Biochemist: A phenylalanine juts from a helix of catabolite repression control protein, beside a stretch of strands. That surface is the site for a 78-residue minibinder.

The target sequence is: MRIISVNVNGIQAAAERGLLSWLQAQNADVICLQDTRASAFDLDDPSFQLDGYFLYACDAELPEQGGVALYSRLQPKAVISGLGFETADRYGRYLQADFDKVSIATLLLPSGQSGDESLNQKFKFMDDFTHYLSKQRRKRREYIYCGSLYVAHQKMDVKNWRECQQMPGFLAPERAWLDEVFGNLGYADALREVSREGDQFSWWPDSEQAEMLNLGWRFDYQVLTPGLRRFVRNAKLPRQPRFSQHAPLIVDYDWQLSI

The starting binder is: MFLLVVALDGDRVRLPRSGRRRERDYDVRTTRRSEDRWEVSVRRDGREVLILRVERLSPDGRMVRVFPSGPQSPRLAV

Predicted complex (target, then binder):
């Protein structure tokens, strides 16, 4: 089973850069997109079609505020939109596809990058989502949450981490939240099941210097229930091609997707 | 292939906002099946493009479960 997740920073701009042609060639079972900045009706356009895929979308109340989408080779049994709390459900932050034994979701956290109010919204989301993730651990299903968490977990997840300790995305409370998710809550980080290498980044600041010096951050994750850890076979963050400020995250699982 | 994920506003179906396509380009018909369940038919240009069963999961209707049904496959590919 191959799952690709990518934050597109507006699906129209990403499509103009060749995203859809590249996605079609990857032969993934499920594709999770974040930050589409488009309504579900706008995604009816043929330019967003992938041959042999079902497309599901959850948009924000205002398109510029978010949106997530999911492409699937198999038609899921059901699709869930939303998380049951305002900081997600007004902003098109969550869409889940239910298959026979696994649920796969596309997820967009608030970035926290637009000043103090943006950062406060991110912390509120983390608190509500921690409660949600705790409830999910009681279920007898496997879950894969794919998307932009906008948190670099450890020092190796930021190129210049010494300079970033007071920046949104690497604050002590943000890192502690991922310690909770991967520790006490028992979720797994798919990339770290198969790689302990440095320079594994998914996002770069919009500057020539950041691109030239590879001043990247790992903001994009596939978060697993513990029963899936042993099935991770390969994970990649290809630096090229690029369709947004985010790299695609490609994870291969030794798992048969079924309905 | 197109899927409309329909949210609710209390007891009414809330349509997605269009950035490029007008909401009026779609004819959306709803049938309430129970307190928390709807059947939604979406048409465009006189063709049925989507049939959904929708279940409300939150009091505000922003969290929903959708059961894809009927001709979502090749008829939704434009």
């Amino acid at each position: 089973m191959r799952i690709i997740s990518v934050n597109v920073n507006g699906i129209q701009a990403a499509a103009e850069r060749g995203l859809l042609s590249w996605l079609q060639a990857q032969n993934a079972d499920v594709i999770c997109l974040q930050d589409t900045r488009a309504s579900a009706f706008d995604l009816d356009d043929p330019s967003f079609q992938l041959d042999g895929y079902f497309l599901y979308a959850c948009d924000a109340e205002l398109p510029e505020q978010g949106g997530v989408a999911l492409y699937s080779r198999l038609q899921p049994k059901a699709v869930i939109s939303g998380l049951g709390f305002e900081t997600a459900d007004r902003y098109g932050r969550y869409l889940q596809a239910d298959f026979d034994k696994v649920s796969i979701a596309t997820l967009l956290l608030p970035s926290g990058q637009s000043g103090d109010e943006s950062l406060n919204q991110k912390f509120k989301f983390m608190d509500d989502f921690t409660h949600y993730l705790s409830k999910q651990r009681r279920k007898r299903r496997e879950y894969i949450y794919c998307g932009s968490l906008y948190v670099a977990h450890q020092k190796m997840d930021v190129k210049n981490w010494r300079e970033c300790q007071q920046m949104p995305g690497f604050l002590a409370p943000e890192r502690a939240w991922l310690d909770e998710v991967f520790g006490n809550l028992g979720y797994a980080d798919a990339l770290r099941e198969v790689s302990r290498e440095g320079d594994q980044f998914s996002w770069w600041p919009d500057s020539e210097q950041a691109e030239m010096l590879n001043l990247g951050w790992r903001f994009d994750y596939q978060v697993l229930t513990p029963g899936l850890r042993r099935f991770v076979r390969n994970a990649k963050l290809p630096r090229q091609p690029r369709f947004s400020q985010h790299a695609p995250l490609i994870v291969d699982y030794d798992w048969q997707l079924s309905i | 292939m197109f899927l409309l994920v329909v949210a609710l506003d209390g007891d009414r179906v809330r349509l997605p906002r269009s950035g490029r396509r007008r909401e009026r380009d779609y004819d959306v018909r709803t049938t309430r099946r129970s307190e928390d369940r709807w059947e939604v038919s979406v048409r465009r240009d006189g063709r049925e493009v989507l049939i959904l069963r929708v279940e409300r999961l939150s009091p505000d209707g922003r969290m929903v479960r959708v059961f894809p049904s009927g001709p979502q496959s090749p008829r939704l590919a434009v």

Structural biologist: Every structure and outcome here is computed rather than measured, and real binding may differ. At the start, the binder's first strand pairs with target Leu55, and its sixth with target Val79 and Ser81. Its second strand and the following loop lie near that phenylalanine, Phe41.

Biochemist: What does Val5Leu do in the binder's first strand?

Structural biologist: It ranks about level with the parent, which stays. Valine rests against target Ala57 and Leu95, whereas leucine keeps only Ala57, and binder Pro68 loses contact with target Gln75. The extra bulk brings no apparent benefit.

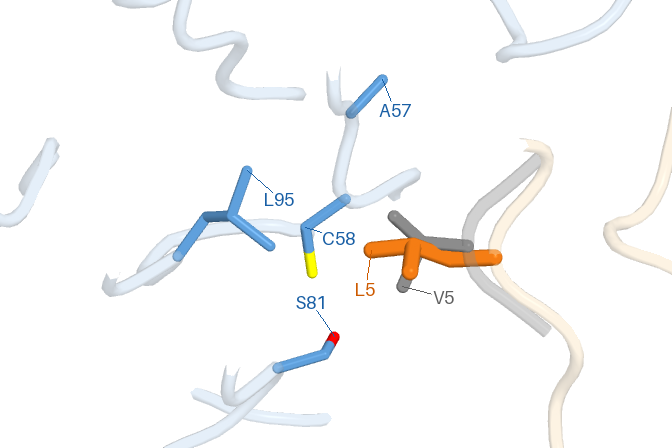
Val5Leu, with the old side chain gray, the new one orange, and target Ala57, Cys58, Ser81 and Leu95 blue. Here and below, any dashes link polar atoms that lie close in one sampled model; the description keeps to bonds found in a majority of the models.

Biochemist: And Pro68Gly, in the sixth strand?

Structural biologist: Predicted affinity is essentially unchanged, so proline stays. Its ring sits against target Gln75, which glycine only grazes, suggesting that this contact contributes little.

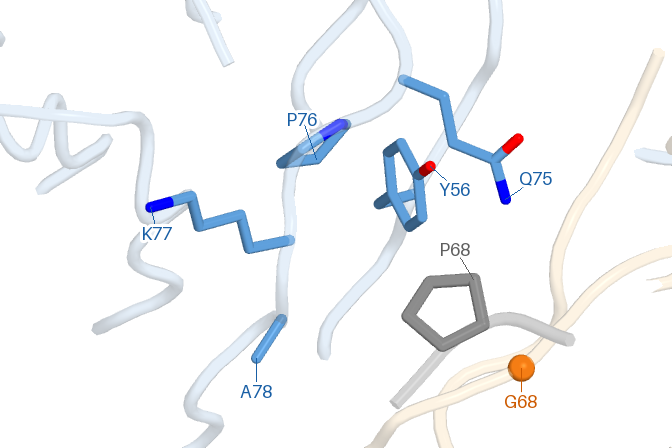
Pro68Gly near target Tyr56, Gln75 and Lys77.

Biochemist: How does Ser18Thr/Arg65Leu/Gln72Asn fare?

Structural biologist: This variant ranks far lower and is dropped. In the parent, Arg65 of the sixth strand lies against target Ala78 and Ile80, while loop residues Ser18 and Gln72 merely brush the target. The variant cannot be placed reliably. Losing Arg65 is a plausible cause, but the three substitutions are not separated.

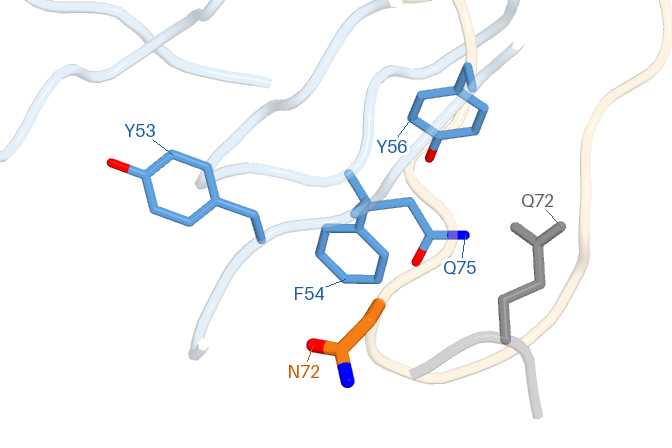
Gln72Asn, with the variant laid onto the parent's pose, near target Phe54 and Gln75.

Biochemist: What about Phe67Pro, in the sixth strand?

Structural biologist: It is expected to hurt badly, so phenylalanine remains. Phe67 covers target Ala78, and with proline no dependable pose emerges. Proline restricts the backbone and lacks an amide hydrogen, so it may distort the pairing strand as well as remove the aromatic contact.

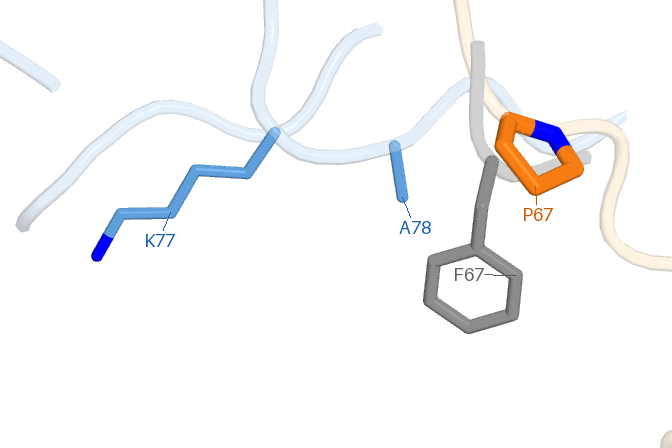
Phe67Pro beside target Lys77 and Ala78.

Biochemist: And Ser18Arg, in the loop after the second strand?

Structural biologist: The ranking hardly moves, and the parent stands. Serine skims target Ser39 and Asp42, while the longer arginine leans on target Phe41 without evident advantage.

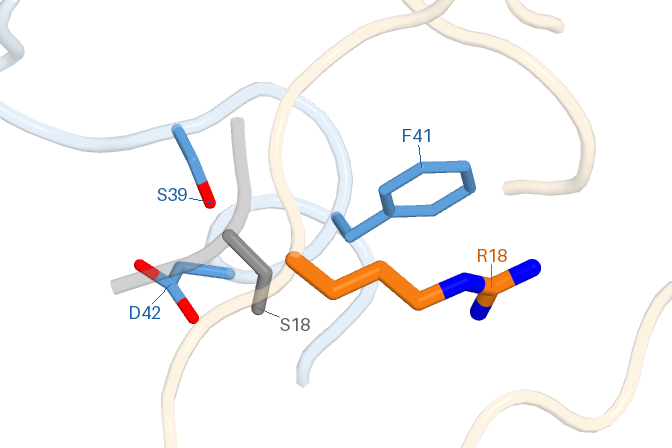
Ser18Arg with target Ser39, Phe41 and Asp42.

Biochemist: Next door, in the second strand, what does Arg17Leu do?

Structural biologist: Predicted affinity increases, and this becomes the parent. Arg17 has a backbone hydrogen bond to target Ser39, whereas leucine makes no lasting target contact. Elsewhere, binder Leu3 gains contact with target Ala40. The benefit may be indirect; the contacts at position 17 do not explain it.

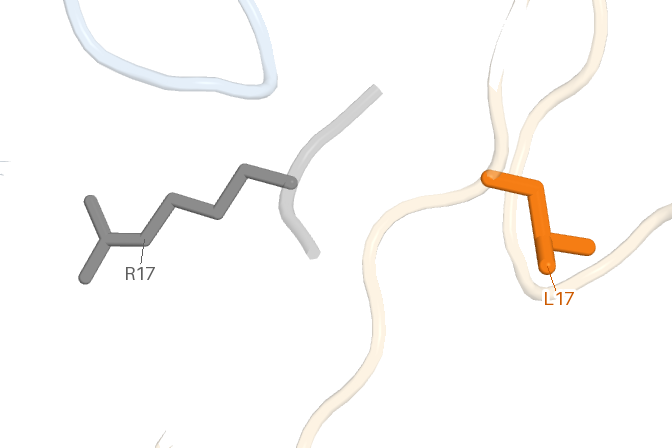
Arg17Leu, with the old binder laid onto the new pose and no target residue close enough to draw.

Biochemist: How about Gly19His in the adjoining loop?

Structural biologist: It is computed to be neutral and is not kept. In this parent, glycine has no persistent target partner. Histidine meets target Phe41, but as with Arg18, reaching that ring makes little difference.

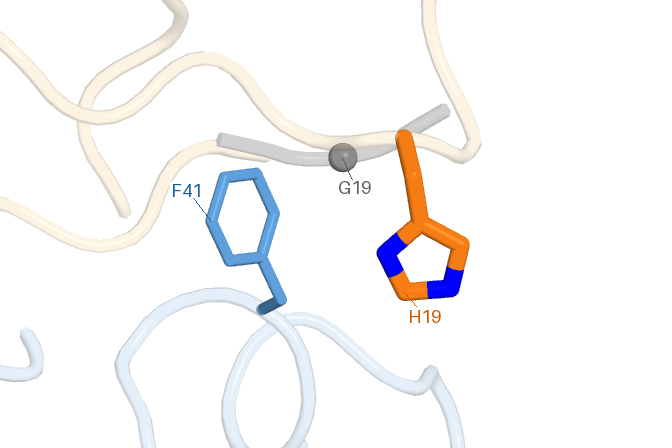
Gly19His beside target Phe41, with the old binder laid onto the new pose.

Biochemist: What comes of Phe2Glu/Pro16His/Val78Ala?

Structural biologist: The variant ranks higher, and all three substitutions carry forward. The pose shifts, and binder Leu3 leaves target Ala40. Glu2 forms a backbone hydrogen bond with target Leu55, which Phe2 only grazes in the parent. In the second strand, Pro16 touches target Ala40, while His16 also reaches Phe41 and Asp44. Binder position 78 has no stable target contact either way. This variant alone cannot assign the credit.

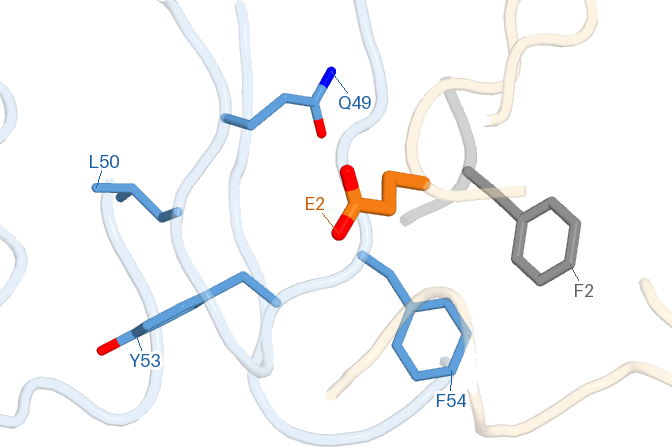
Phe2Glu near target Gln49, Leu50, Tyr53 and Phe54.

Biochemist: What happens with the reversal, Glu2Phe?

Structural biologist: Predicted affinity holds steady, and Glu2 stays. Both residues make the backbone bond to target Leu55, so it does not require glutamate. That points toward His16 as the source of the preceding gain, although it is not separated from binder Ala78.

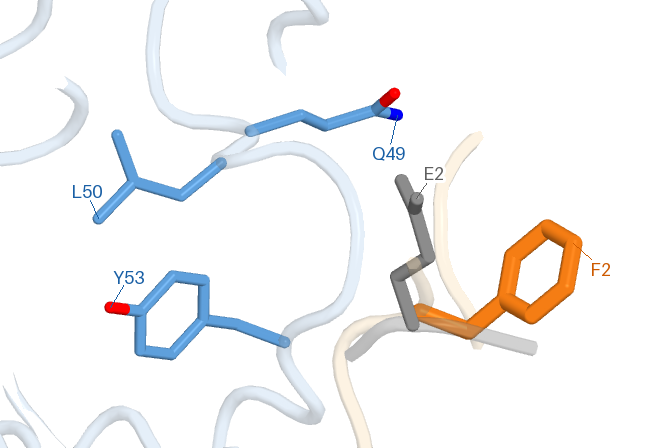
Glu2Phe near target Gln49, Leu50 and Tyr53.

Biochemist: Back in the sixth strand, what does Val66Tyr do?

Structural biologist: It is computed to be favorable and joins the parent. Tyrosine preserves valine's backbone hydrogen bond with target Val79 and adds packing against target Tyr56 and Val79. The broad ring probably covers nonpolar surface that valine is too short to reach.

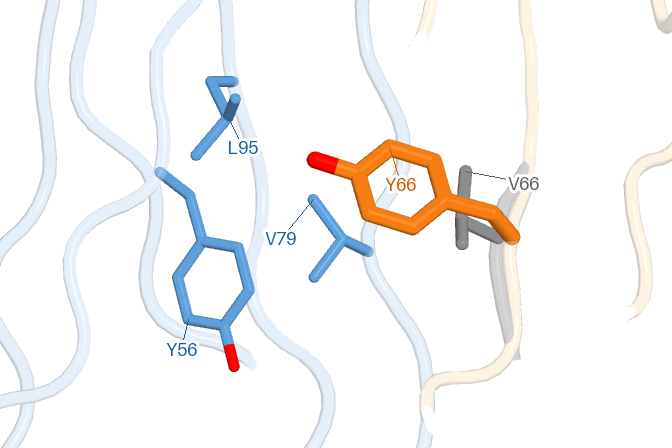
Val66Tyr with target Tyr56, Val79 and Leu95.

Biochemist: And Tyr66Lys at the same position?

Structural biologist: Predicted affinity decreases sharply, so tyrosine stays. Lysine retains the backbone bond to target Val79 but loses the ring's packing. The pose shifts, and the binder's first strand suffers too: Glu2 loses its bond to target Leu55, Leu3 leaves target Asp44, and Val5 leaves target Ala57. A flexible, charged chain seems a poor match for this patch.

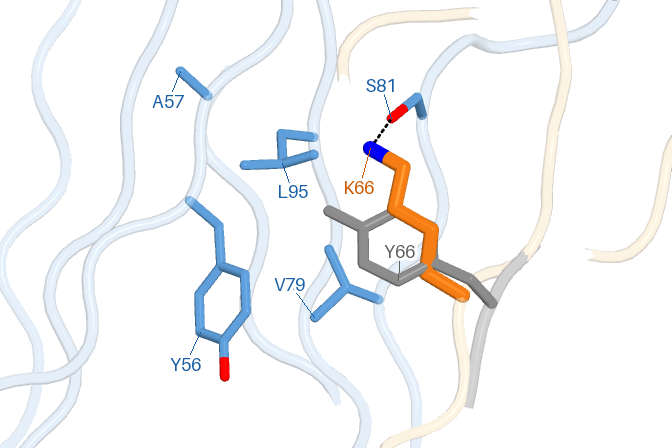
Tyr66Lys among target Tyr56, Ala57, Val79, Ser81 and Leu95.

Biochemist: What about Arg62Ile, in the loop before that strand?

Structural biologist: It ranks far lower and is set aside. Arg62 forms a salt bridge with target Glu61 and lies against target Asp89 and Arg90, despite the latter's like charge. With isoleucine, the binder adopts a different pose, in which position 62 pairs its backbone with target Lys77 and Val79 and touches target Ala78. Arginine may help hold the strands in their original alignment.

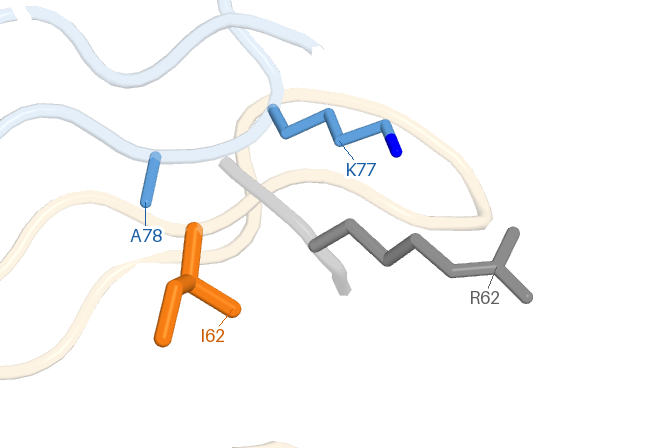
Arg62Ile near target Lys77 and Ala78, with the old binder laid onto the new pose.

Biochemist: How does Pro68Val compare?

Structural biologist: It is expected neither to help nor to hurt, and the parent is retained. Valine keeps the contact with target Gln75 and adds a backbone hydrogen bond with target Lys77. Meanwhile, binder Ser18 gains a hydrogen bond to target Asp44, as binder Gly19 and Arg20 lose theirs. These changes may offset one another.

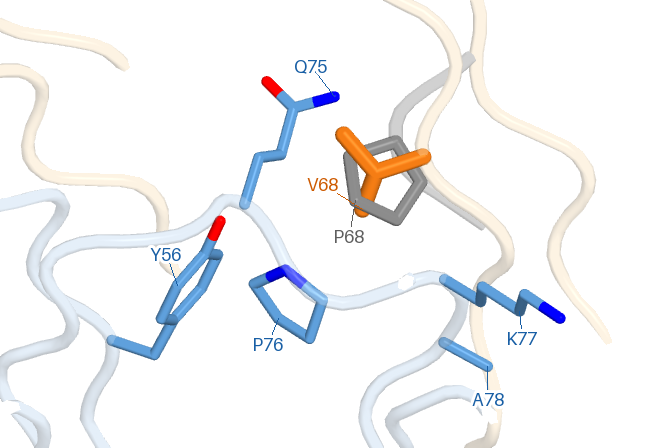
Pro68Val beside target Gln75, Pro76 and Lys77.

Biochemist: What does Tyr66Glu do?

Structural biologist: It is computed to be strongly unfavorable and is not kept. Tyrosine nestles against target Tyr56 and Val79, but with glutamate the binder has no trustworthy placement. Burying a carboxylate against that largely nonpolar surface would probably be costly.

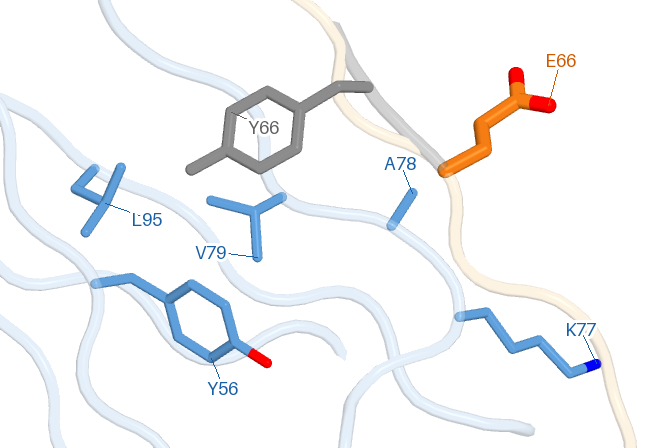
Tyr66Glu with target Tyr56, Lys77, Val79 and Leu95.

Biochemist: And Tyr66Leu?

Structural biologist: That variant ranks far lower, leaving tyrosine in place. Leucine keeps the backbone bond to target Val79 but loses the packing against target Tyr56 and Val79. In the shifted pose, binder Glu2 and Leu3 lose their hold on target Leu55, and Leu3 also leaves target Leu43. New hydrogen bonds from binder Ser18 to target Asp44 and binder Gly70 to target Gln75 do not compensate. Hydrophobicity alone appears insufficient; the ring's reach and shape probably matter.

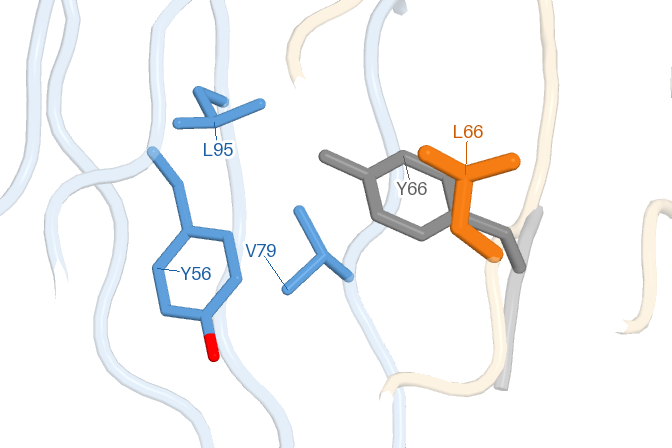
Tyr66Leu beside target Tyr56, Val79 and Leu95.

Biochemist: Which design ranks highest overall?

Structural biologist: The one carrying Phe2Glu/Pro16His/Arg17Leu/Val66Tyr/Val78Ala. It ranks far higher than the start, and its interface is predicted with confidence.

Its sequence is: MELLVVALDGDRVRLHLSGRRRERDYDVRTTRRSEDRWEVSVRRDGREVLILRVERLSPDGRMVRYFPSGPQSPRLAA

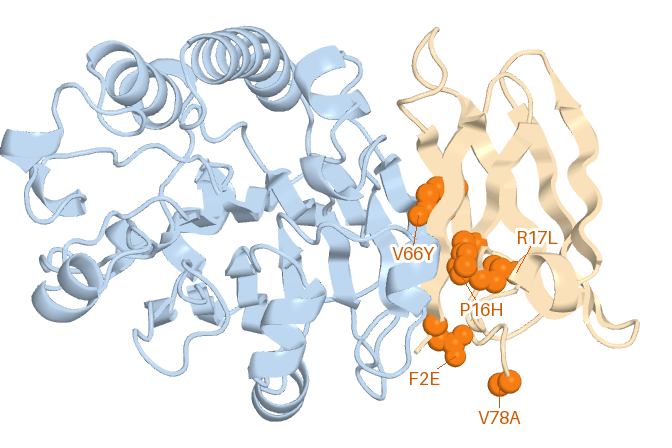
The whole final complex, with the target pale blue, the binder pale orange, and side chains that differ from the start as orange spheres.

Biochemist: So what does this target want from a binder?

Structural biologist: The predictions favor backbone pairing in two places: binder positions 2 and 4 with target Leu55, and binder positions 64 and 66 with target Ser81 and Val79. Among side chains, they favor tyrosine at 66 against target Tyr56 and Val79, and arginine at 62 beside target Glu61. They also favor leucine over arginine at 17 and, less certainly, histidine at 16 against the helix bearing target Phe41. Binder Phe67 is worth retaining, and possibly Arg65.

The substitutions to avoid are lysine, glutamate or leucine at 66, isoleucine at 62, and proline at 67. Binder positions 2, 5, 18, 19 and 68 tolerate the single substitutions tried, but an added contact there does not by itself increase predicted affinity.